Side-chain recognition between a minibinder and LptA

The target is LptA, a bacterial periplasmic protein involved in lipopolysaccharide transport: MNAENMKKEVHFLGNVMIKQANNWLHGDKVIVYFDENNATNKYEAIGKVTFEFKKEKSFYKGSANKVTYFPVKSQYILTGKAVIDDQVNKRHVNGDEIVFDMLTGNANVKGSRKKPVKFIFDMENAK

The starting design is a minibinder of 83 residues: DVLEALKARYPDEKIRLIIKPNLKKSLFVEVFIQMDDKDITEELVDEIYKIVEKEVKKEYREFAKNINIIVAVSNKEISIVSQ

Backbone model:
């Protein structure tokens, strides 16, 4: 391996706010990881992470100790005391881990005695 | 230019930024902004987002209708780290 193959990261330390359209994420620390082609691979938000996802007919609020976002896959992983509150349908989902796929609208919960919960987003333009 | 527009709106603030286009598999542009010693609020970030959106869409006019914009703001140092 040579120096050109080293992974690069961008570190945000403290009071981080991230906005994408009407979506918000707050965290104590955020790390952005790049792949070998210098494209963004994932975000990792750590420490009292809170978020809002708002689109046309959907509104979710949530929290976790850590949130990992994969922008190419349109996937979110909420880890540690993971909670999602559906503000529109008044539903509450919690577990040790919630995996959320925005392309399919699926949410899978681990560490909960309840069955996996599917969240449907209007995500036709995610591709 | 994004930095010039931000400095014009916030002339008394120390602003550093990194612009990261990702235009191959997905169409998104990330703008990472450091505003030292500023209380970062959702109102402030909303204002910043609108400025960034306008400037990014002017620079990438071919993709303007389909480009996703991600703005991350911190009042602490942003650092690039190699592993």
């Amino acid at each position: 391996m040579n120096a050109e193959n080293m992974k690069k990261e961008v570190h945000f330390l403290g009071n981080v706010m991230i906005k994408q359209a009407n979506n918000w994420l707050h965290g104590d620390k955020v790390i952005v990881y790049f792949d070998e082609n210098n494209a963004t691979n994932k975000y990792e938000a750590i420490g009292k992470v809170t978020f809002e996802f708002k689109k046309e007919k959907s509104f979710y609020k949530g929290s976790a100790n850590k949130v990992t976002y994969f922008p190419v896959k349109s996937q979110y992983i909420l880890t540690g005391k993971a909670v999602i509150d559906d503000q529109v349908n008044k539903r509450h989902v919690n577990g040790d881990e919630i995996v959320f796929d925005m392309l399919t609208g699926n949410a899978n919960v681990k560490g909960s005695r309840k069955k996996p919960v599917k969240f449907i987003f209007d995500m036709e333009n995610a591709k | 230019d994004v930095l010039e527009a931000l400095k014009a709106r916030y002339p008394d603030e120390k602003i550093r930024l990194i612009i990261k286009p990702n235009l191959k598999k997905s169409l998104f542009v990330e703008v990472f902004i450091q505003m030292d010693d500023k209380d970062i609020t959702e109102e402030l970030v909303d204002e910043i987002y609108k400025i960034v959106e306008k400037e990014v869409k002017k620079e990438y006019r071919e993709f303007a209708k389909n480009i996703n914009i991600i703005v991350a703001v911190s009042n602490k140092e942003i650092s690039i780290v190699s592993q």

The site lies mostly on the target's β-strands. The binder's third and fourth strands pair with the target backbone around Met17 to Lys19 and Lys7 to His11. Its second helix covers target Met17, Lys19 and Trp24, while its second strand meets target Phe12, Thr40 and Tyr43. All structures and outcomes here are computed, and none comes from a binding experiment. Each mutant is made from the running best, initially the starting design, and compared with it.

Binder Phe32 to Tyr, in the second strand, leaves predicted affinity about level. The phenylalanine lies among target Val10, Phe12, Val32 and Tyr43, whereas the tyrosine keeps only Val10 and Phe12. The added hydroxyl brings no evident benefit in this largely nonpolar patch, and the starting design stays.

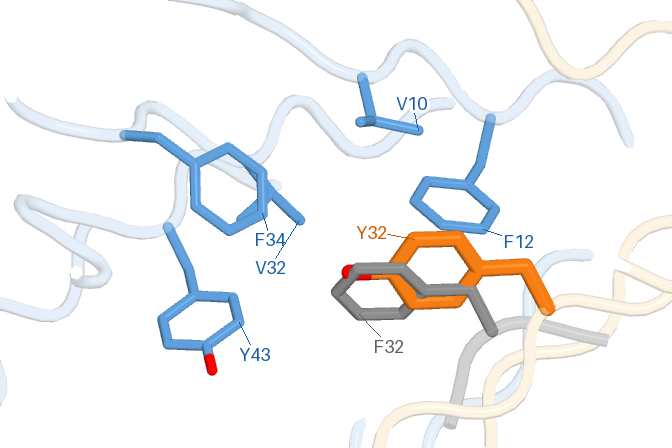
Binder Phe32 to Tyr near target Val10, Phe12, Val32 and Tyr43, with the old side chain gray, the new one orange and target residues blue. Only one of the repeated predictions is pictured each time, with dashes for its possible hydrogen bonds; the text counts only contacts that most of the models share.

Asn75 to Val with Glu77 to Gln also makes little difference to the modelled interface. In the loop before the binder's fourth strand, valine exchanges contact with target Asn15 for packing and backbone hydrogen bonds around target Leu13 and Gly14. Glutamine reaches target Phe12, but losses elsewhere may offset these gains, and neither substitution is kept.

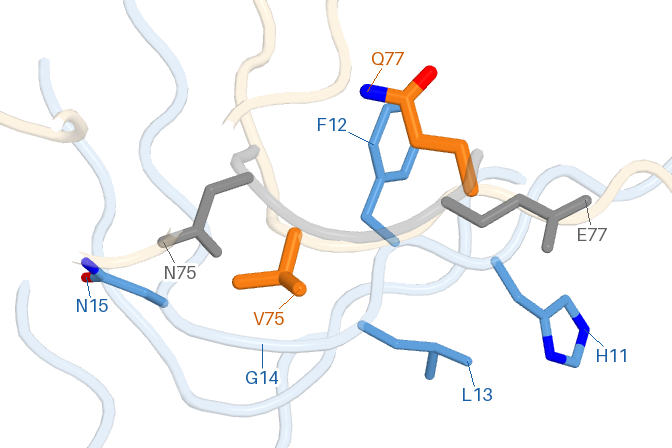
Asn75 to Val and Glu77 to Gln beside target Phe12, Leu13, Gly14 and Asn15.

With Asn75 to Pro alone, predicted affinity rises. Proline rests against target Gly14 as well as Asn15, and binder Asp37 gains a hydrogen bond to that asparagine. The ring restricts the backbone and plausibly holds the loop in a shape that suits the target's turn. This mutant becomes the running best.

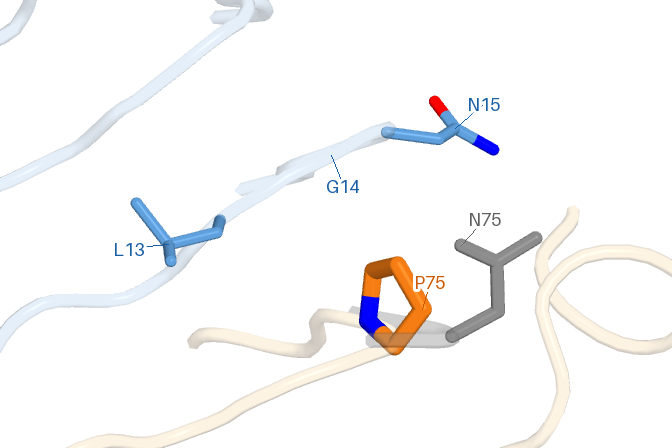
Asn75 to Pro against target Leu13, Gly14 and Asn15.

Ile80 to Tyr, in the fourth strand, is neither superior nor inferior by the score. Both residues hydrogen-bond through the backbone to target Glu9 and lie against target His11. The aromatic ring finds no new partner, so isoleucine remains.

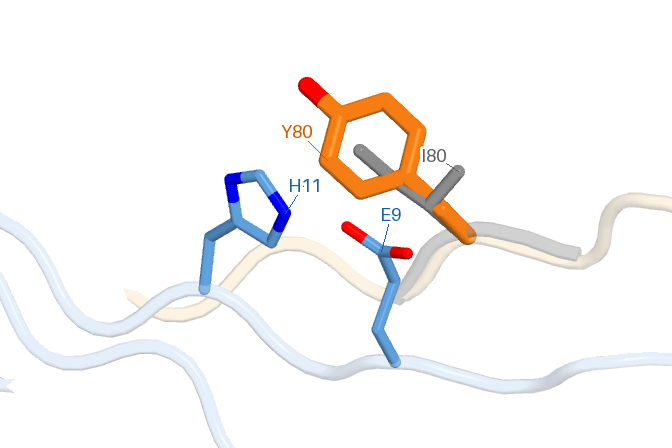
Ile80 to Tyr beside target Glu9 and His11.

The modelled interface deteriorates when Glu30 and Val81 both become His. Histidine 30 preserves the hydrogen bonds to target Thr40 and Tyr43, while histidine 81 trades target Met6 for Lys8. Binder Phe28 and Phe32 lose contact with target Pro71 and Tyr43, respectively. Which substitution is responsible is unclear, and both are dropped.

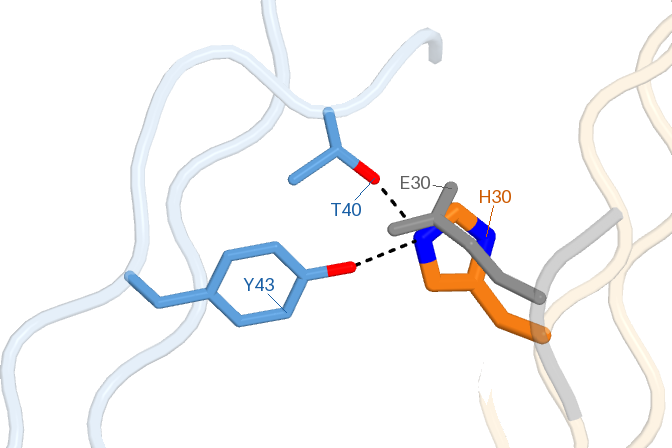
Glu30 to His beside target Thr40 and Tyr43.

Pro75 to Tyr with Glu77 to Gln is predicted to destabilize the complex. Tyrosine keeps the packing on target Gly14 and Asn15 and adds hydrogen bonds to them, while glutamine holds target Phe12 but releases Val10. The new bonds may not repay the loss of proline's rigidity, although the two effects cannot be separated.

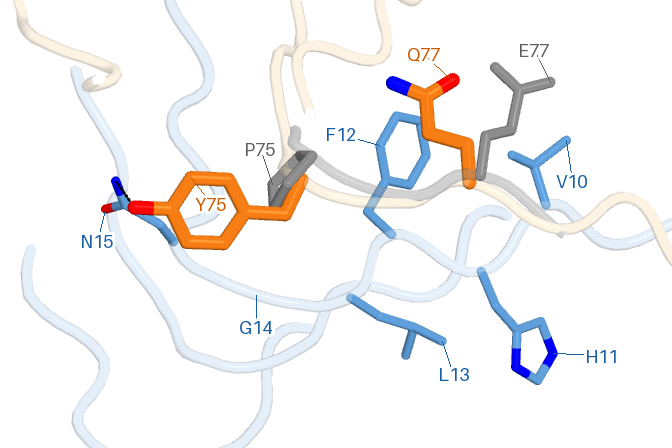
Pro75 to Tyr and Glu77 to Gln near target Val10, Phe12, Gly14 and Asn15.

Predicted affinity falls sharply with Glu30 to Pro. The hydrogen bonds to target Thr40 and Tyr43 disappear, proline hardly reaches either residue, and the binder shifts on the target. Proline has no polar side chain and no backbone NH, so it probably disturbs the binder's second strand as well as removing an anchor.

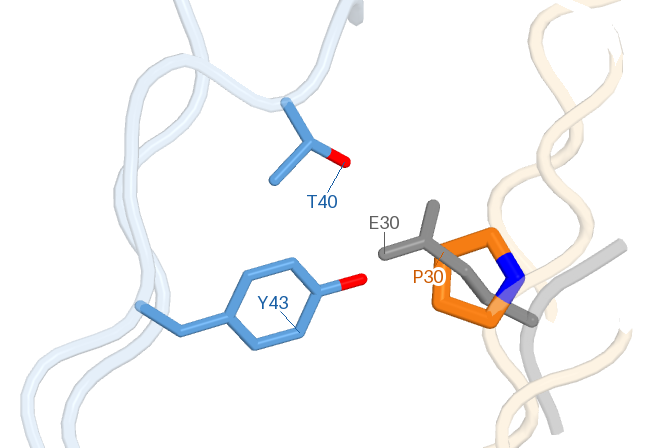
Glu30 to Pro near target Thr40 and Tyr43.

Pro75 to Gly with Ser82 to Asn is far inferior by the score. Glycine makes a backbone hydrogen bond to target Gly14 but gives up the packing on the turn, and residue 82 loses its backbone pairing with target Lys7. The fourth strand may thus be loosened at both ends.

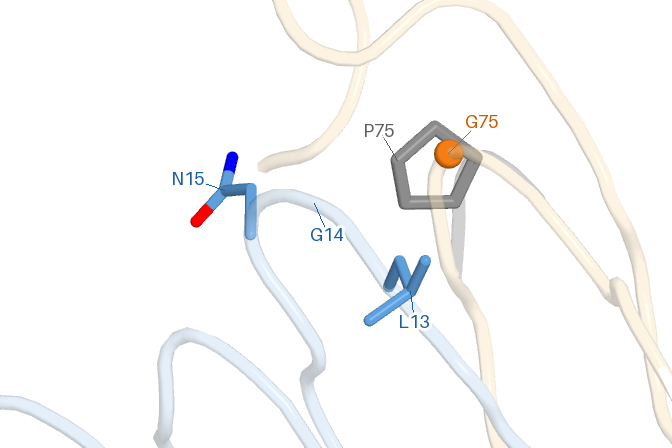
Pro75 to Gly beside target Leu13, Gly14 and Asn15.

Ile40 to Met with Val45 to Glu makes the modelled interface deteriorate greatly. Methionine still touches target Met17 from its loop. In the second helix, glutamate retains valine's contacts with target Met17, Lys19 and Trp24 and adds hydrogen bonds to the target backbone at Ile18 and Lys19. Burying a carboxylate there may cost more than those bonds return, though the methionine could share the blame.

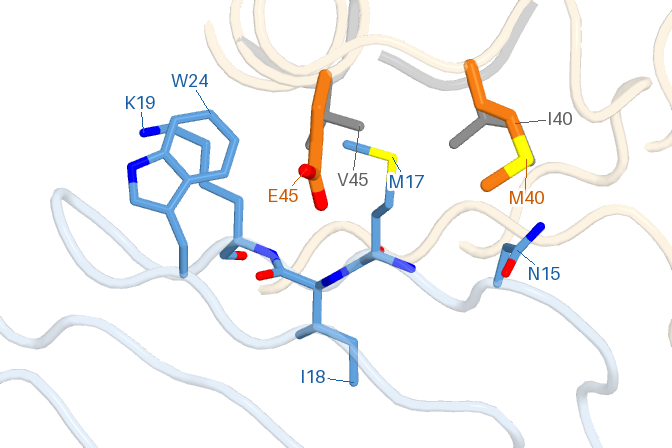
Val45 to Glu and Ile40 to Met around target Met17, Lys19 and Trp24.

For Asp37 to Tyr with Val45 to Ala, predicted affinity falls. Tyrosine lies against target Asn15 and bonds to it through the backbone, replacing aspartate's side-chain bond. Alanine reaches target Lys19 but neither Met17 nor Trp24, and binder Ile40 also leaves Met17. Thinner cover over this hydrophobic patch is a plausible cause.

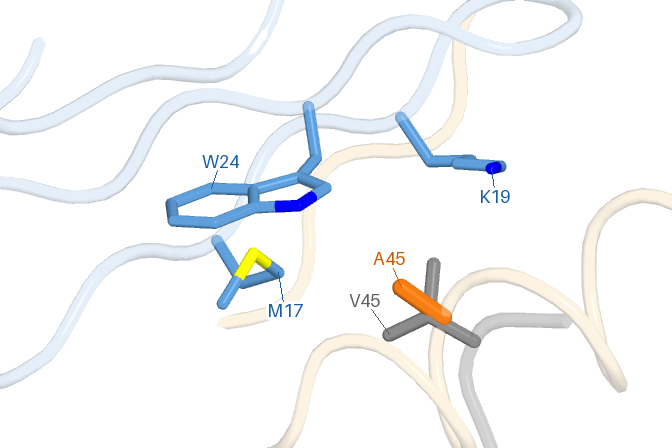
Val45 to Ala facing target Met17, Lys19 and Trp24.

Lys76 to Val has no clear effect on the predicted stability of the complex. Either residue pairs with the backbone of target Leu13 and leans on that leucine, so the positive charge seems dispensable. The running best still carries Pro75 as its only substitution.

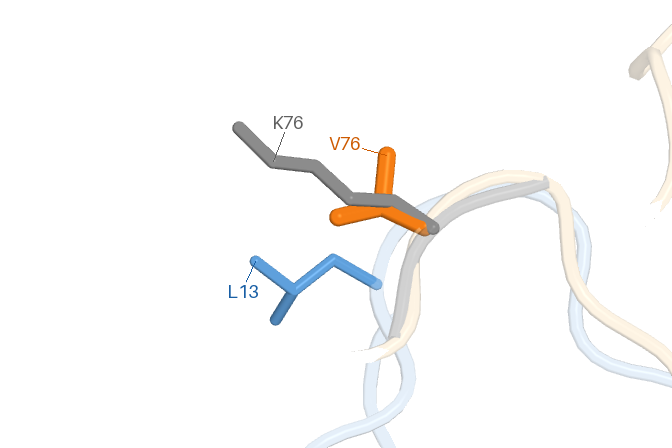
Lys76 to Val beside target Leu13.

Tyr49 to Leu with Val73 to Ile is predicted to destabilize the complex severely. Tyrosine extends from the second helix across target Lys19, Gln20 and Ala21 and hydrogen-bonds to the Ala21 backbone, whereas leucine reaches only Lys19. Isoleucine preserves the strand pairing with target Met17. The tyrosine is the more visible loss, but extra bulk at 73 may also matter.

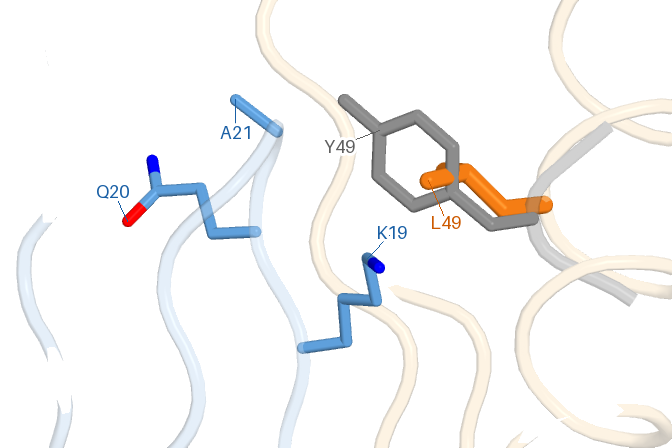
Tyr49 to Leu near target Lys19, Gln20 and Ala21.

Asn22 to Phe with Ile70 to Gln lowers predicted affinity steeply. Residue 22 has no persistent target contact in either form. In the third strand, glutamine keeps target Gln20 but exchanges Tyr43 for Ile18, bringing a polar amide against a nonpolar side chain. That mismatch could explain the result, as could an effect of Phe22 on the binder's fold.

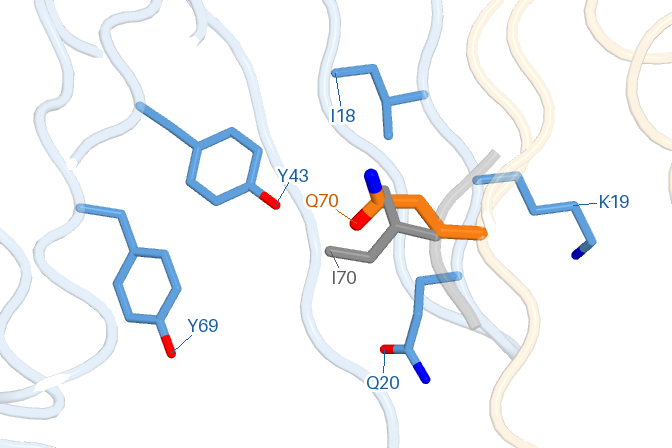
Ile70 to Gln among target Ile18, Gln20 and Tyr43.

The modelled interface holds roughly steady with Glu77 to Ala and Ile78 to Met. Alanine keeps target Phe12 but loses Val10, and methionine keeps the backbone bond to target His11 but loses Leu13. Strand pairing seems to matter more here than those side-chain contacts. Neither substitution is carried forward.

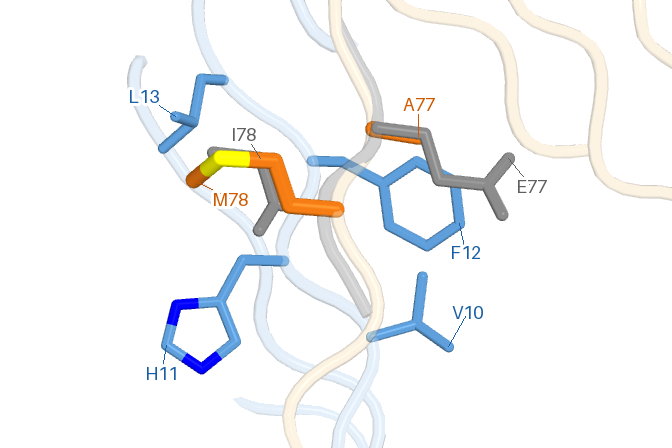
Glu77 to Ala and Ile78 to Met along target Val10, His11, Phe12 and Leu13.

Pro75 to Leu with Lys76 to His is inferior by the score. Leucine covers target Gly14 and Asn15 and adds backbone hydrogen bonds, while histidine pairs with target Leu13 without packing against it. Binder Asp37 loses its bond to target Asn15. The result again suggests that proline's shape matters, though histidine may contribute.

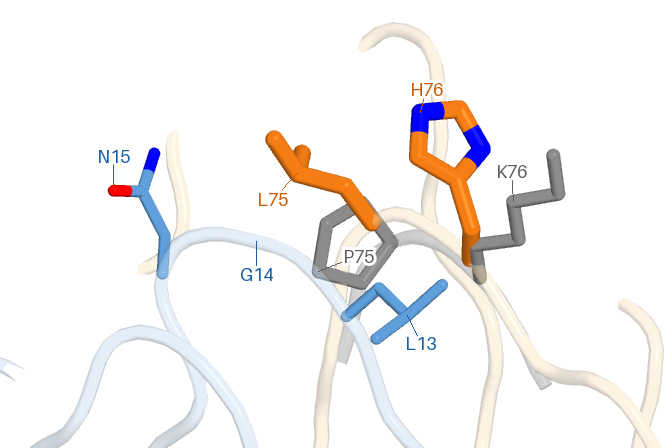
Pro75 to Leu and Lys76 to His beside target Leu13, Gly14 and Asn15.

With Ile40 to Asp, the modelled interface deteriorates markedly. Isoleucine rests on target Met17, but aspartate makes no lasting contact, and binder Glu42 and Asp46 lose contacts with target His26 and Lys19, respectively. A short, charged side chain is a poor partner for methionine, and its withdrawal appears to unsettle the adjoining helix.

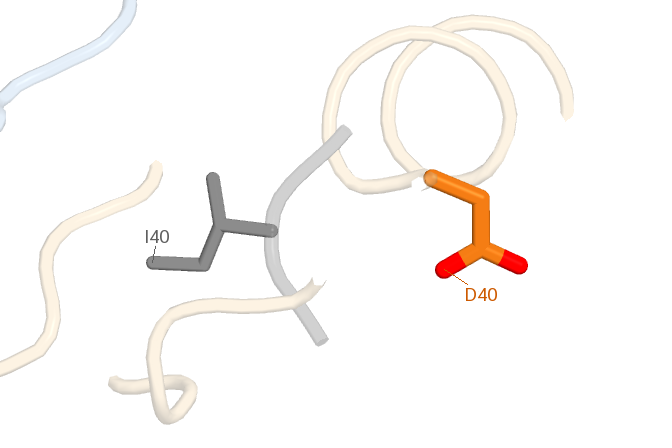
Ile40 to Asp, with the old binder laid onto the new pose and no target residue near enough to draw.

Ala72 to Val with Lys76 to Val is predicted to stabilize the complex. In the third strand, alanine touches only target Ile18, while valine spans both Ile18 and Phe12. Val76 keeps the same contacts with target Leu13 and was neutral alone, so the gain probably comes from fuller hydrophobic packing at 72. Both substitutions join Pro75 in the running best.

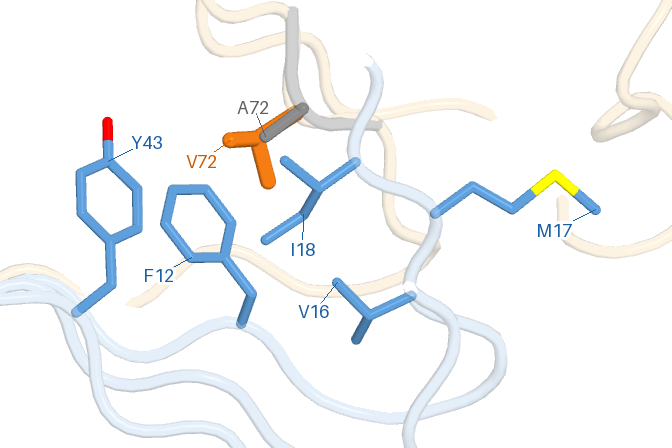
Ala72 to Val among target Phe12, Val16 and Ile18.

Val81 to Leu leaves predicted affinity essentially unchanged. Leucine keeps the contact with target Met6 and extends to Lys8, but the added reach near the binder's end brings no clear return, and valine stays.

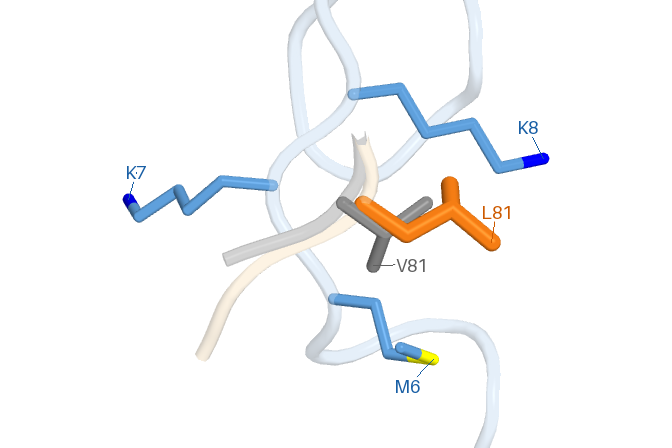
Val81 to Leu near target Met6, Lys7 and Lys8.

The best design overall carries Ala72 to Val, Asn75 to Pro and Lys76 to Val. It is superior to the starting design by the score, and its interface is predicted with confidence.

Its sequence is: DVLEALKARYPDEKIRLIIKPNLKKSLFVEVFIQMDDKDITEELVDEIYKIVEKEVKKEYREFAKNINIIVVVSPVEISIVSQ

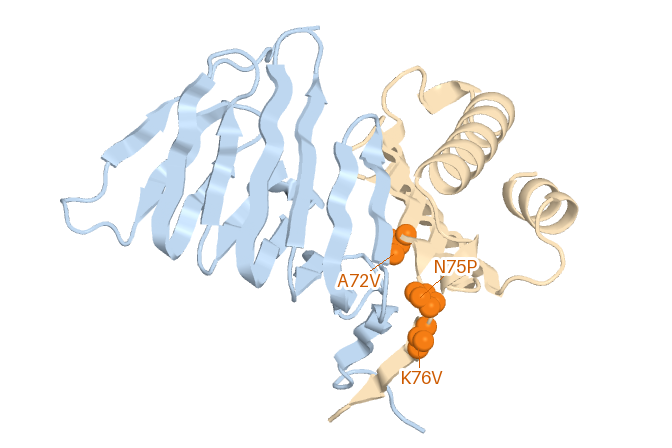
The final complex, with the target pale blue, the binder pale orange and side chains that differ from the start as orange spheres.

The predictions favor a binder that pairs its backbone with the target strands at Lys7 to Leu13 and Met17 to Lys19, with a rigid proline at binder position 75 against the target's Gly14 and Asn15. They favor valine at 72 between target Phe12 and Ile18, isoleucine at 40 on target Met17, and a hydrogen-bonding side chain such as glutamate at 30 for target Thr40 and Tyr43. Paired substitutions suggest, less firmly, keeping binder Val45 over target Met17 and Trp24, Tyr49 reaching target Ala21, and Ile70 against target Tyr43. Binder positions 76 to 78, 80 and 81 tolerate several changes that preserve strand pairing.

The models disfavor charge against the target's Met17 patch, proline at binder position 30, and shorter side chains at 45 and 49. Extra hydrogen bonds are no guarantee of higher predicted affinity, especially when they come with a buried charge or a more flexible loop.